A binder for this site on a transposase IS200-like domain-containing protein faces a mixed chemical problem. Aromatic and aliphatic side chains lie among histidines and charges of both signs, so covering the greasy parts risks stripping water from polar groups that then need new partners.

The target sequence: MGRSRYKIYEPTHPHFLTCTVLHWLPLFTNQESVQIIIDSLSHLQKNDNMIIFSYVILENHLHLVASSDDISKTMQKFKSYTAYELLKLLEKNNATTLLKQFAFHKKAHRKENTYQIWEEGFHPKLIQGEKMMFEKVNYIHQNPVKRGYIDEAEHWRYSSARDYSGVDGLLEVERLW

The starting design, a helical minibinder of 66 residues: MKKEKKKLEEEIIELFIPVLQFLQDQLPEAEEEGDDKKADELEKMLNILNREFMRFLEEVQEEEEK

A model of the two together, with the target as the first chain:
């Protein structure tokens, strides 16, 4: 009975997800860096049947409400691909001082990787019911407003708030209303 | 001169990182507990410190390129 199942993962069901850059460092500060995120999510929509119900990309983290064939594997692919591309971008842009911060904080038990971009995990929260879905989508859209970046949610370029207001966004969004 | 300034700059960076990480580690817990006020306060502190830290990193980078 689904109503009494705590801690049971439903990997194809929508989840609220958060990915945060290590040490709150701002990497998504321009179109080129955000495009790496957009390209990865678009690829997963096509190849992992990822459905994005809502998203926001901020300078150092992102939030999603999404589902896929296996959300845990999908998010692992996302983080692996974007980490690789972001490191290449930092090297291309000669951002050596910033790049060093990702090597300095590498966990000692990881021998194969000299750099770590993302904080561990993606903090999945299973969406339970329409009320929670509304609350999380609203939380996502209001995030840049609450932080004082903009006055209206739909003014944030990297947000599904645009899609929900009837303006084309940067990703395919399965609008819930 | 450049070597001693660079060493001091690296030490300053090493002081910023633990503070940022300490605050960042508390954010998921505040969000999980539904403590919106604490989450907002943590984010505000993180954003203030990060803005200053990034400004410092940019200056270090610019000086190395001179």
């Amino acid at each position: 009975m689904g109503r009494s199942r705590y801690k049971i993962y439903e990997p194809t069901h929508p989840h609220f997800l958060t990915c945060t850059v290590l040490h709150w460092l701002p990497l998504f500060t321009n179109q080129e860096s955000v495009q790496i995120i957009i390209d990865s999510l678009s690829h997963l929509q096509k190849n992992d049947n990822m459905i994005i119900f809502s998203y926001v990309i901020l300078e150092n983290h992102l939030h999603l409400v999404a589902s896929s064939d296996d959300i845990s594997k999908t998010m692992q692919k996302f983080k692996s691909y974007t980490a690789y591309e972001l490191l290449k971008l930092l090297e291309k842009n000669n951002a050596t001082t910033l790049l060093k911060q990702f090597a300095f904080h590498k966990k000692a038990h990881r021998k194969e990787n000299t750099y770590q971009i993302w904080e561990e995990g993606f903090h999945p929260k299973l969406i339970q019911g329409e009320k929670m879905m509304f609350e999380k989508v609203n939380y996502i859209h209001q995030n840049p407003v609450k932080r004082g970046y903009i006055d209206e949610a739909e003014h944030w370029r990297y947000s599904s708030a645009r899609d929900y207001s009837g303006v084309d966004g940067l990703l395919e969004v399965e609008r819930l209303w | 001169m450049k070597k001693e300034k660079k060493k001091l700059e690296e030490e300053i960076i090493e002081l910023f990182i633990p503070v940022l990480q300490f605050l960042q580690d508390q954010l998921p817990e505040a969000e999980e507990e539904g403590d919106d006020k604490k989450a907002d306060e943590l984010e505000k502190m993180l954003n203030i410190l990060n803005r200053e830290f990034m400004r410092f990193l940019e200056e270090v980078q610019e000086e190395e390129e001179k």

All structures here are computed, and every effect on binding is a prediction drawn from them, not a measurement. Each mutant is built on the best design so far, called the baseline, and compared with it.

Q61K, late in the binder's helix 2, ranks about the same as the starting design. A neutral amide becomes a positively charged amine, but neither version has a reliable pose from which to read contacts. The baseline stays.

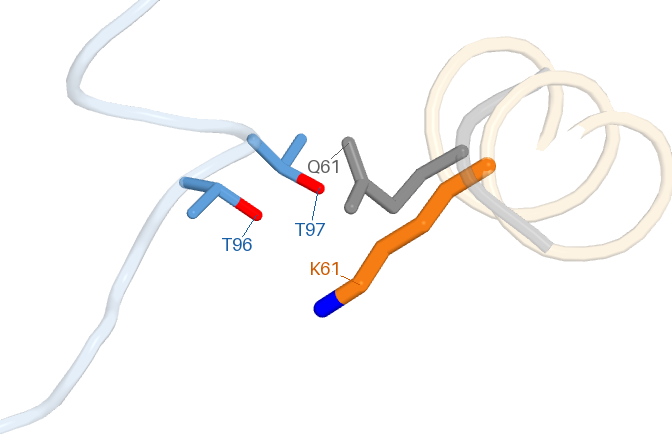
Q61K near target Thr96 and Thr97, with the old binder overlaid on the new pose, the old side chain gray, the new one orange and target residues blue. Dashes in these pictures mark polar contacts in a single prediction; the discussion ignores those that don't recur across predictions.

N47K with Q61N, both in helix 2, is predicted to bind worse. One mutation adds positive charge and the other shortens an amide side chain. With the pose still uncertain, contacts cannot explain the loss, and both are dropped.

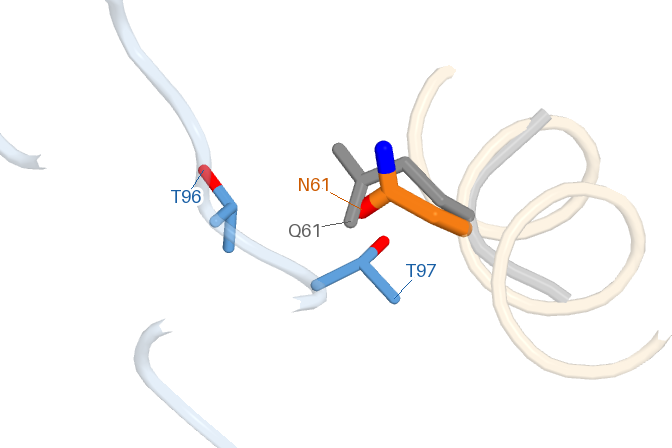
Q61N near target Thr96 and Thr97, with the old binder overlaid on the new pose.

For L46I with L57R, the predicted effect is negative. Helix 2 trades one leucine for a beta-branched isomer, generally less comfortable in a helix, and another for a charged residue. No dependable pose shows which matters, and neither is kept.

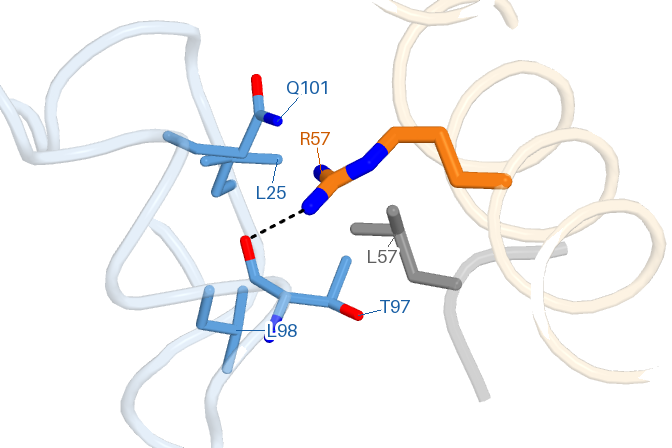
L57R with target Leu25, Thr97, Leu98 and Gln101.

D40Q leaves the ranking essentially unchanged. Removing this negative charge from helix 2 does not settle the binder onto the target, so Asp40 remains.

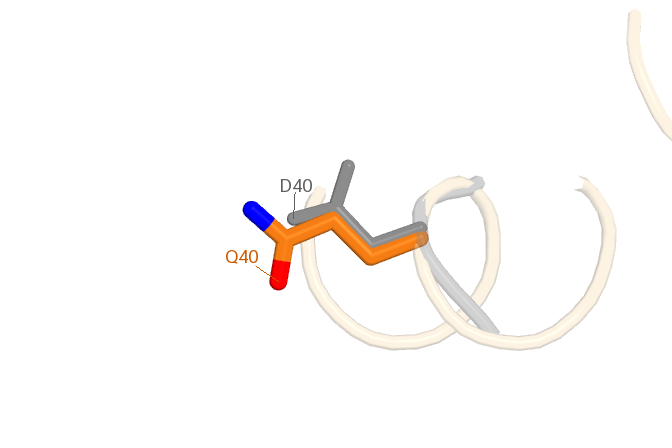
D40Q, with the old binder overlaid on the new pose and no target residue near enough to draw.

Q21Y, in helix 1, gives a predicted loss. A flexible amide becomes a bulky aromatic ring, but the binder's placement is too doubtful to say why that hurts. The starting design is still the baseline.

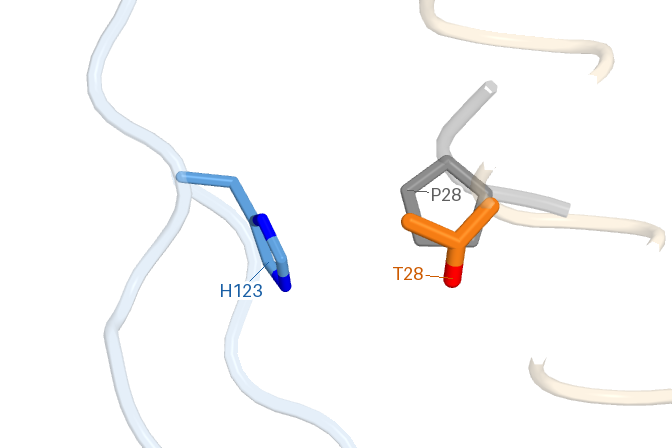
P28T beside target His123.

Hold on to the order of these last two: the mutant E14R with P28T belongs before Q21Y, and it ranks about level with the same starting design. It reverses a charge and removes a proline in helix 1, yet yields no reliable pose, and neither mutation is carried forward.

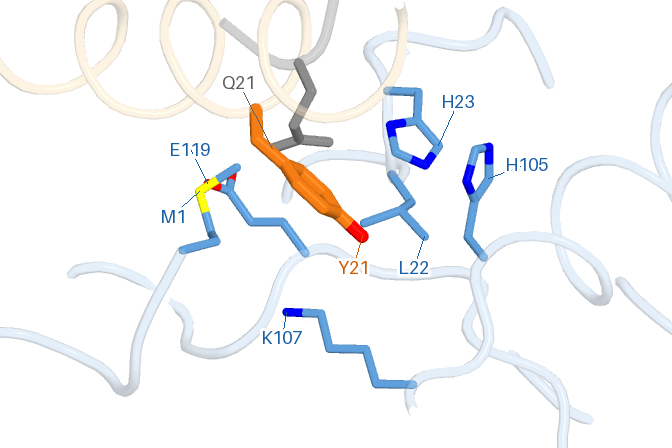
Q21Y among target residues including Leu22, His23, His105 and Glu119.

N47D, in helix 2, ranks higher and becomes the baseline. The binder now has a credible pose, in which its Asp47 hydrogen-bonds to target Trp24 and forms a salt bridge with target Arg147. Asparagine and aspartate are nearly the same shape, so the new charge probably helps to anchor the helix, despite the like charge of target Glu59 nearby. That reading also fits the earlier mutant with lysine here, although it carried another mutation.

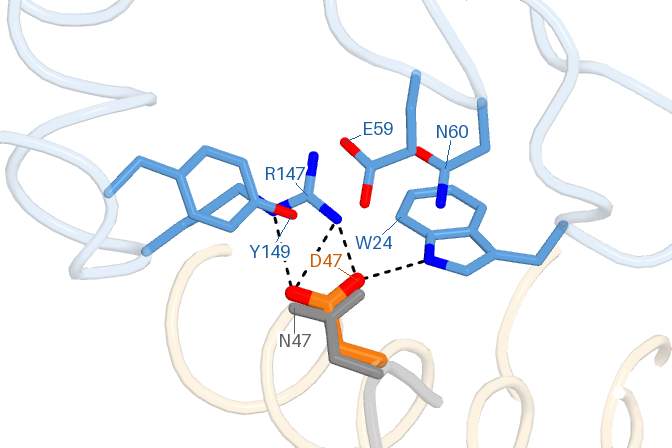
N47D with target Trp24, Glu59, Asn60, Arg147 and Tyr149.

P28H with E64W makes no appreciable difference to predicted binding. In helix 1, Pro28 rests against target His123; histidine keeps that contact and adds hydrogen bonds to target Glu119 and His123. Near the end of helix 2, Trp64 gives up the salt bridge of Glu64 to target Lys100 and finds no lasting partner. Binder Gln24 also exchanges its hydrogen bonds to the target backbone for one to Glu119. Gains and losses may cancel, and the baseline stands.

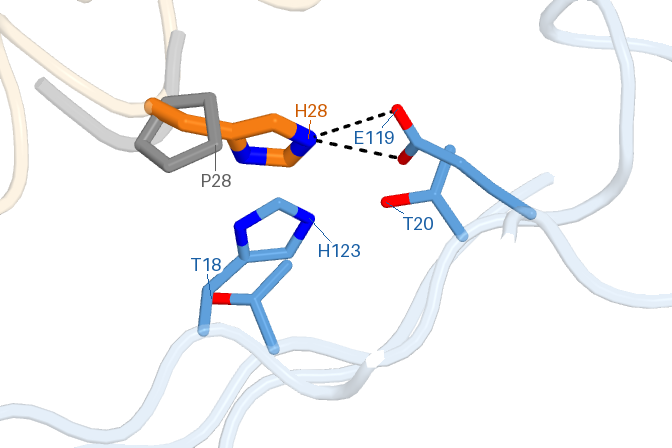
P28H with target Thr18, Thr20, Glu119 and His123.

I17L with D47W produces a large predicted loss and is discarded. In the baseline, Ile17 of helix 1 lies against target His23 and His105, while Asp47 engages target Trp24 and Arg147. The mutant no longer has a trustworthy pose. Replacing the carboxylate with a big neutral ring is the likelier cause, given the result for N47D alone, but I17L may contribute.

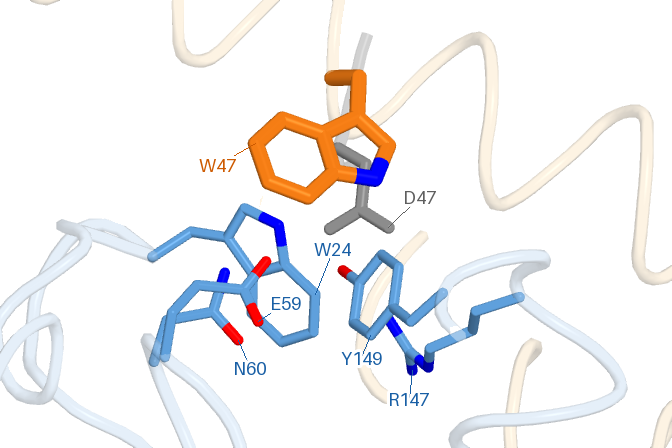
D47W with target Trp24, Glu59, Asn60, Arg147 and Tyr149.

E32N, toward the end of helix 1, brings a large predicted gain and is carried forward. Glu32 simply lies against target Lys125. Asn32 preserves that contact, hydrogen-bonds to the backbone of target His123, and uses its own backbone to bond with target Lys136. Unlike a carboxylate, an amide can donate a hydrogen bond, and this short one may fit better against the target's main chain. The gain comes despite losses elsewhere: binder Glu31, Asp40 and Glu43 give up interactions with target Thr18, Lys146 and Arg147, respectively.

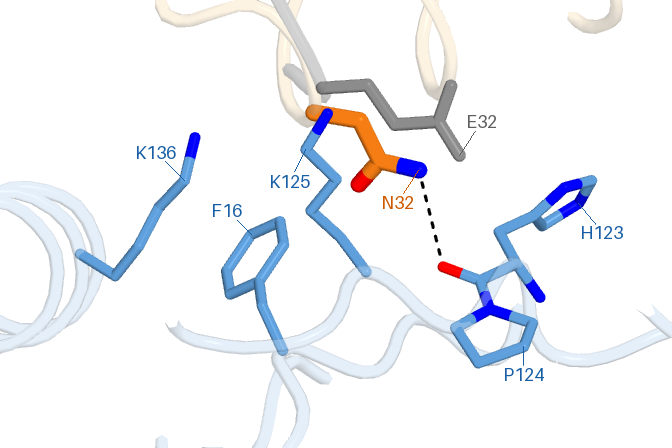
E32N with target Phe16, His123, Pro124, Lys125 and Lys136.

K6I is about neutral in its predicted effect. Neither side chain makes a persistent target contact from this early position in helix 1, which probably explains the indifference. Binder Gln24 loses its packing against target Thr20 at no evident cost, and Lys6 stays.

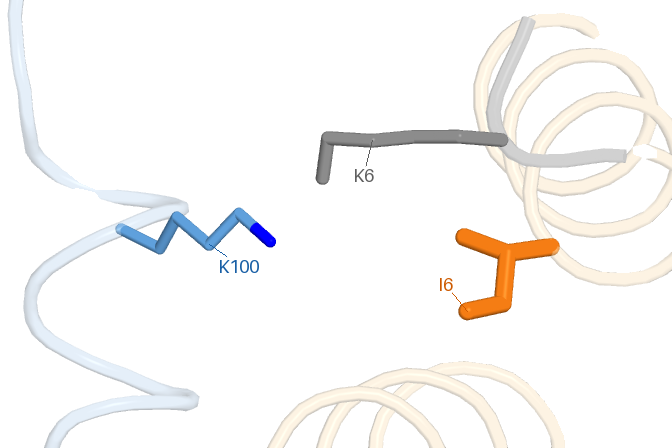
K6I with target Lys100.

D36Y with N50Q, both in helix 2, is predicted to bind better, and the pair joins the baseline. Asp36 touches target Tyr139 and pairs with target Lys146. Tyr36 loses that salt bridge but stays against Tyr139 and hydrogen-bonds to target Lys136. Gln50 gives up the hydrogen bonds of Asn50 to the backbone of target His23 and Trp24, while extending its packing from Trp24 to Pro26. Binder Glu43 also regains its salt bridge to target Arg147. Broader packing may outweigh the lost polar contacts, though neither mutation can be credited alone.

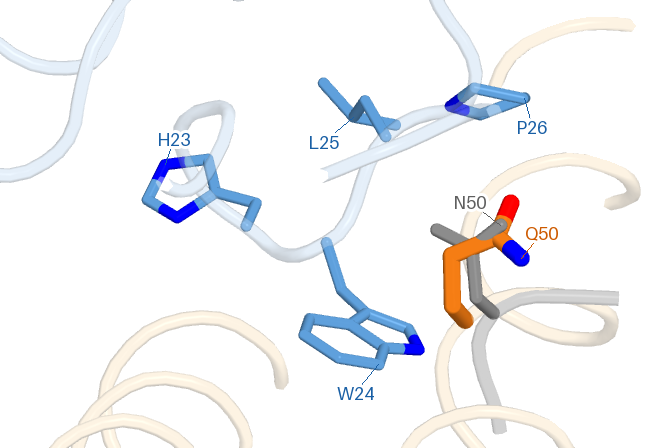
N50Q with target His23, Trp24, Leu25 and Pro26.

I13V with L57R ranks lower and is not kept. In helix 1, Ile13 only grazes target Gln101, whereas Val13 meets target Phe104. In helix 2, Leu57 sits against target Thr97 and Gln101, but Arg57 retains only Gln101. Binder Phe53 also comes away from target Leu25 and Gln101, and binder Glu64 loses its salt bridge to target Lys100. Arginine may unsettle this partly nonpolar patch. Both mutants containing L57R show a predicted loss, although neither isolates it.

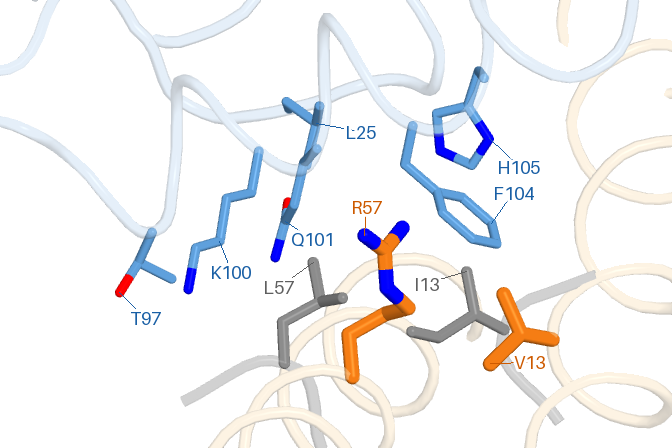
L57R and I13V among target residues including Leu25, Thr97, Gln101 and Phe104.

For Q24R with P28Q, in helix 1, the predicted effect is positive, and both are adopted. Gln24 hydrogen-bonds to the backbone of target Val21 and His23. Arg24 instead bonds to target Thr20 and forms a salt bridge with target Glu119, while still lying against target Trp24. Gln28 keeps proline's contact with target His123 and reaches target Thr18 with a hydrogen bond. Helix 2 gains packing against target Glu135, Tyr139 and Arg147, though binder Asp40 loses a salt bridge to target Lys146. Charge pairing and a more regular helix without proline could both help, but their shares cannot be separated.

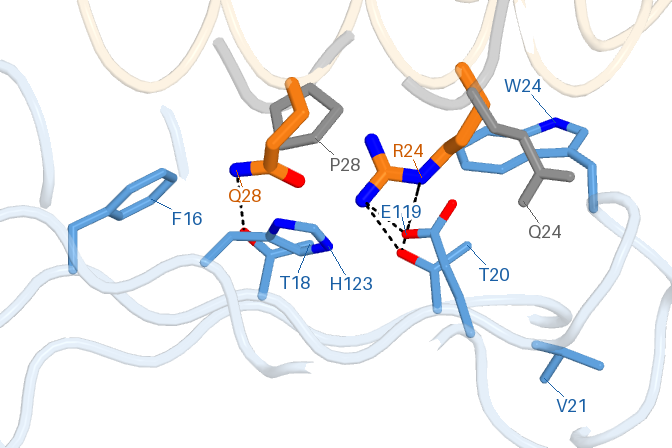
Q24R and P28Q among target residues including Thr18, Thr20, Trp24, Glu119 and His123.

I17V ranks much the same as the baseline. Both beta-branched side chains touch target His23, and with valine, binder Leu20 reaches it too. The extra carbon of isoleucine seems to matter little here, and Ile17 is retained.

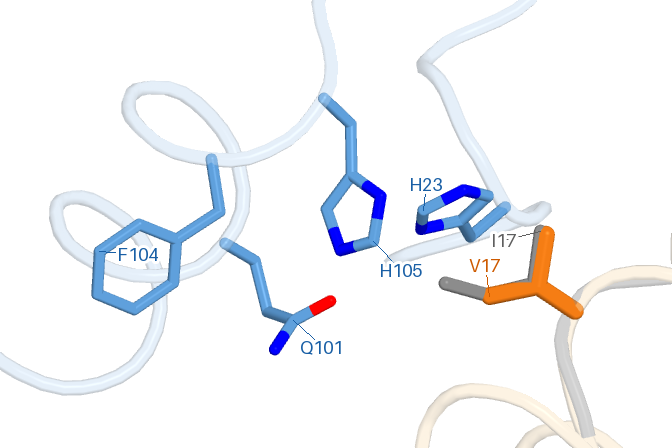
I17V with target His23, Gln101, Phe104 and His105.

The best design overall carries Q24R, P28Q, E32N, D36Y, N47D and N50Q. It has a confidently modelled interface and is predicted to bind far better than the start.

Its sequence: MKKEKKKLEEEIIELFIPVLQFLRDQLQEAENEGDYKKADELEKMLDILQREFMRFLEEVQEEEEK

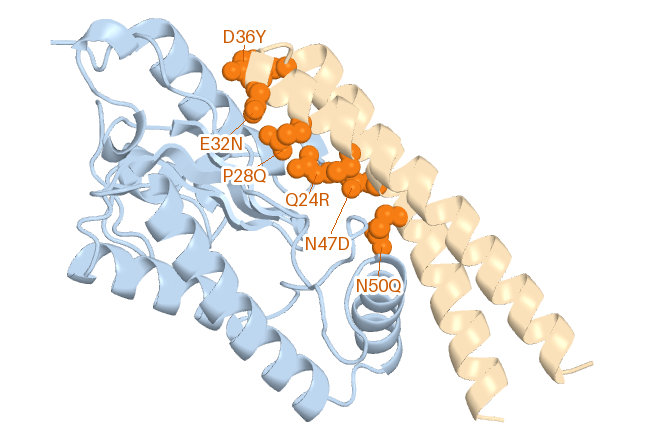
The whole final complex, with the target pale blue, the binder pale orange and the side chains that differ from the start as orange spheres.

The predictions favor, most clearly, a carboxylate at binder position 47, beside target Trp24 and Arg147, and a short amide at position 32, against the backbone of target His123. Each is supported by a single mutation. As pairs, they favor arginine at 24 facing target Glu119 with glutamine at 28 reaching target Thr18, and tyrosine at 36 against target Tyr139 with glutamine at 50 against target Trp24.

Around these positions, the modelled interface uses nonpolar binder side chains: Leu27 and Leu46 on target Trp24, and Phe53, Met54 and Leu57 across target Leu25, Thr97, Leu98 and Gln101. The binder's acidic Glu33, Glu43 and Glu64 pair with target Lys125, Arg147 and Lys100, respectively. The predictions argue against tyrosine at binder position 21, where glutamine ends up hydrogen-bonded to target Glu119. Less firmly, because those mutations never appear alone, they also disfavor lysine or tryptophan at 47 and arginine at 57.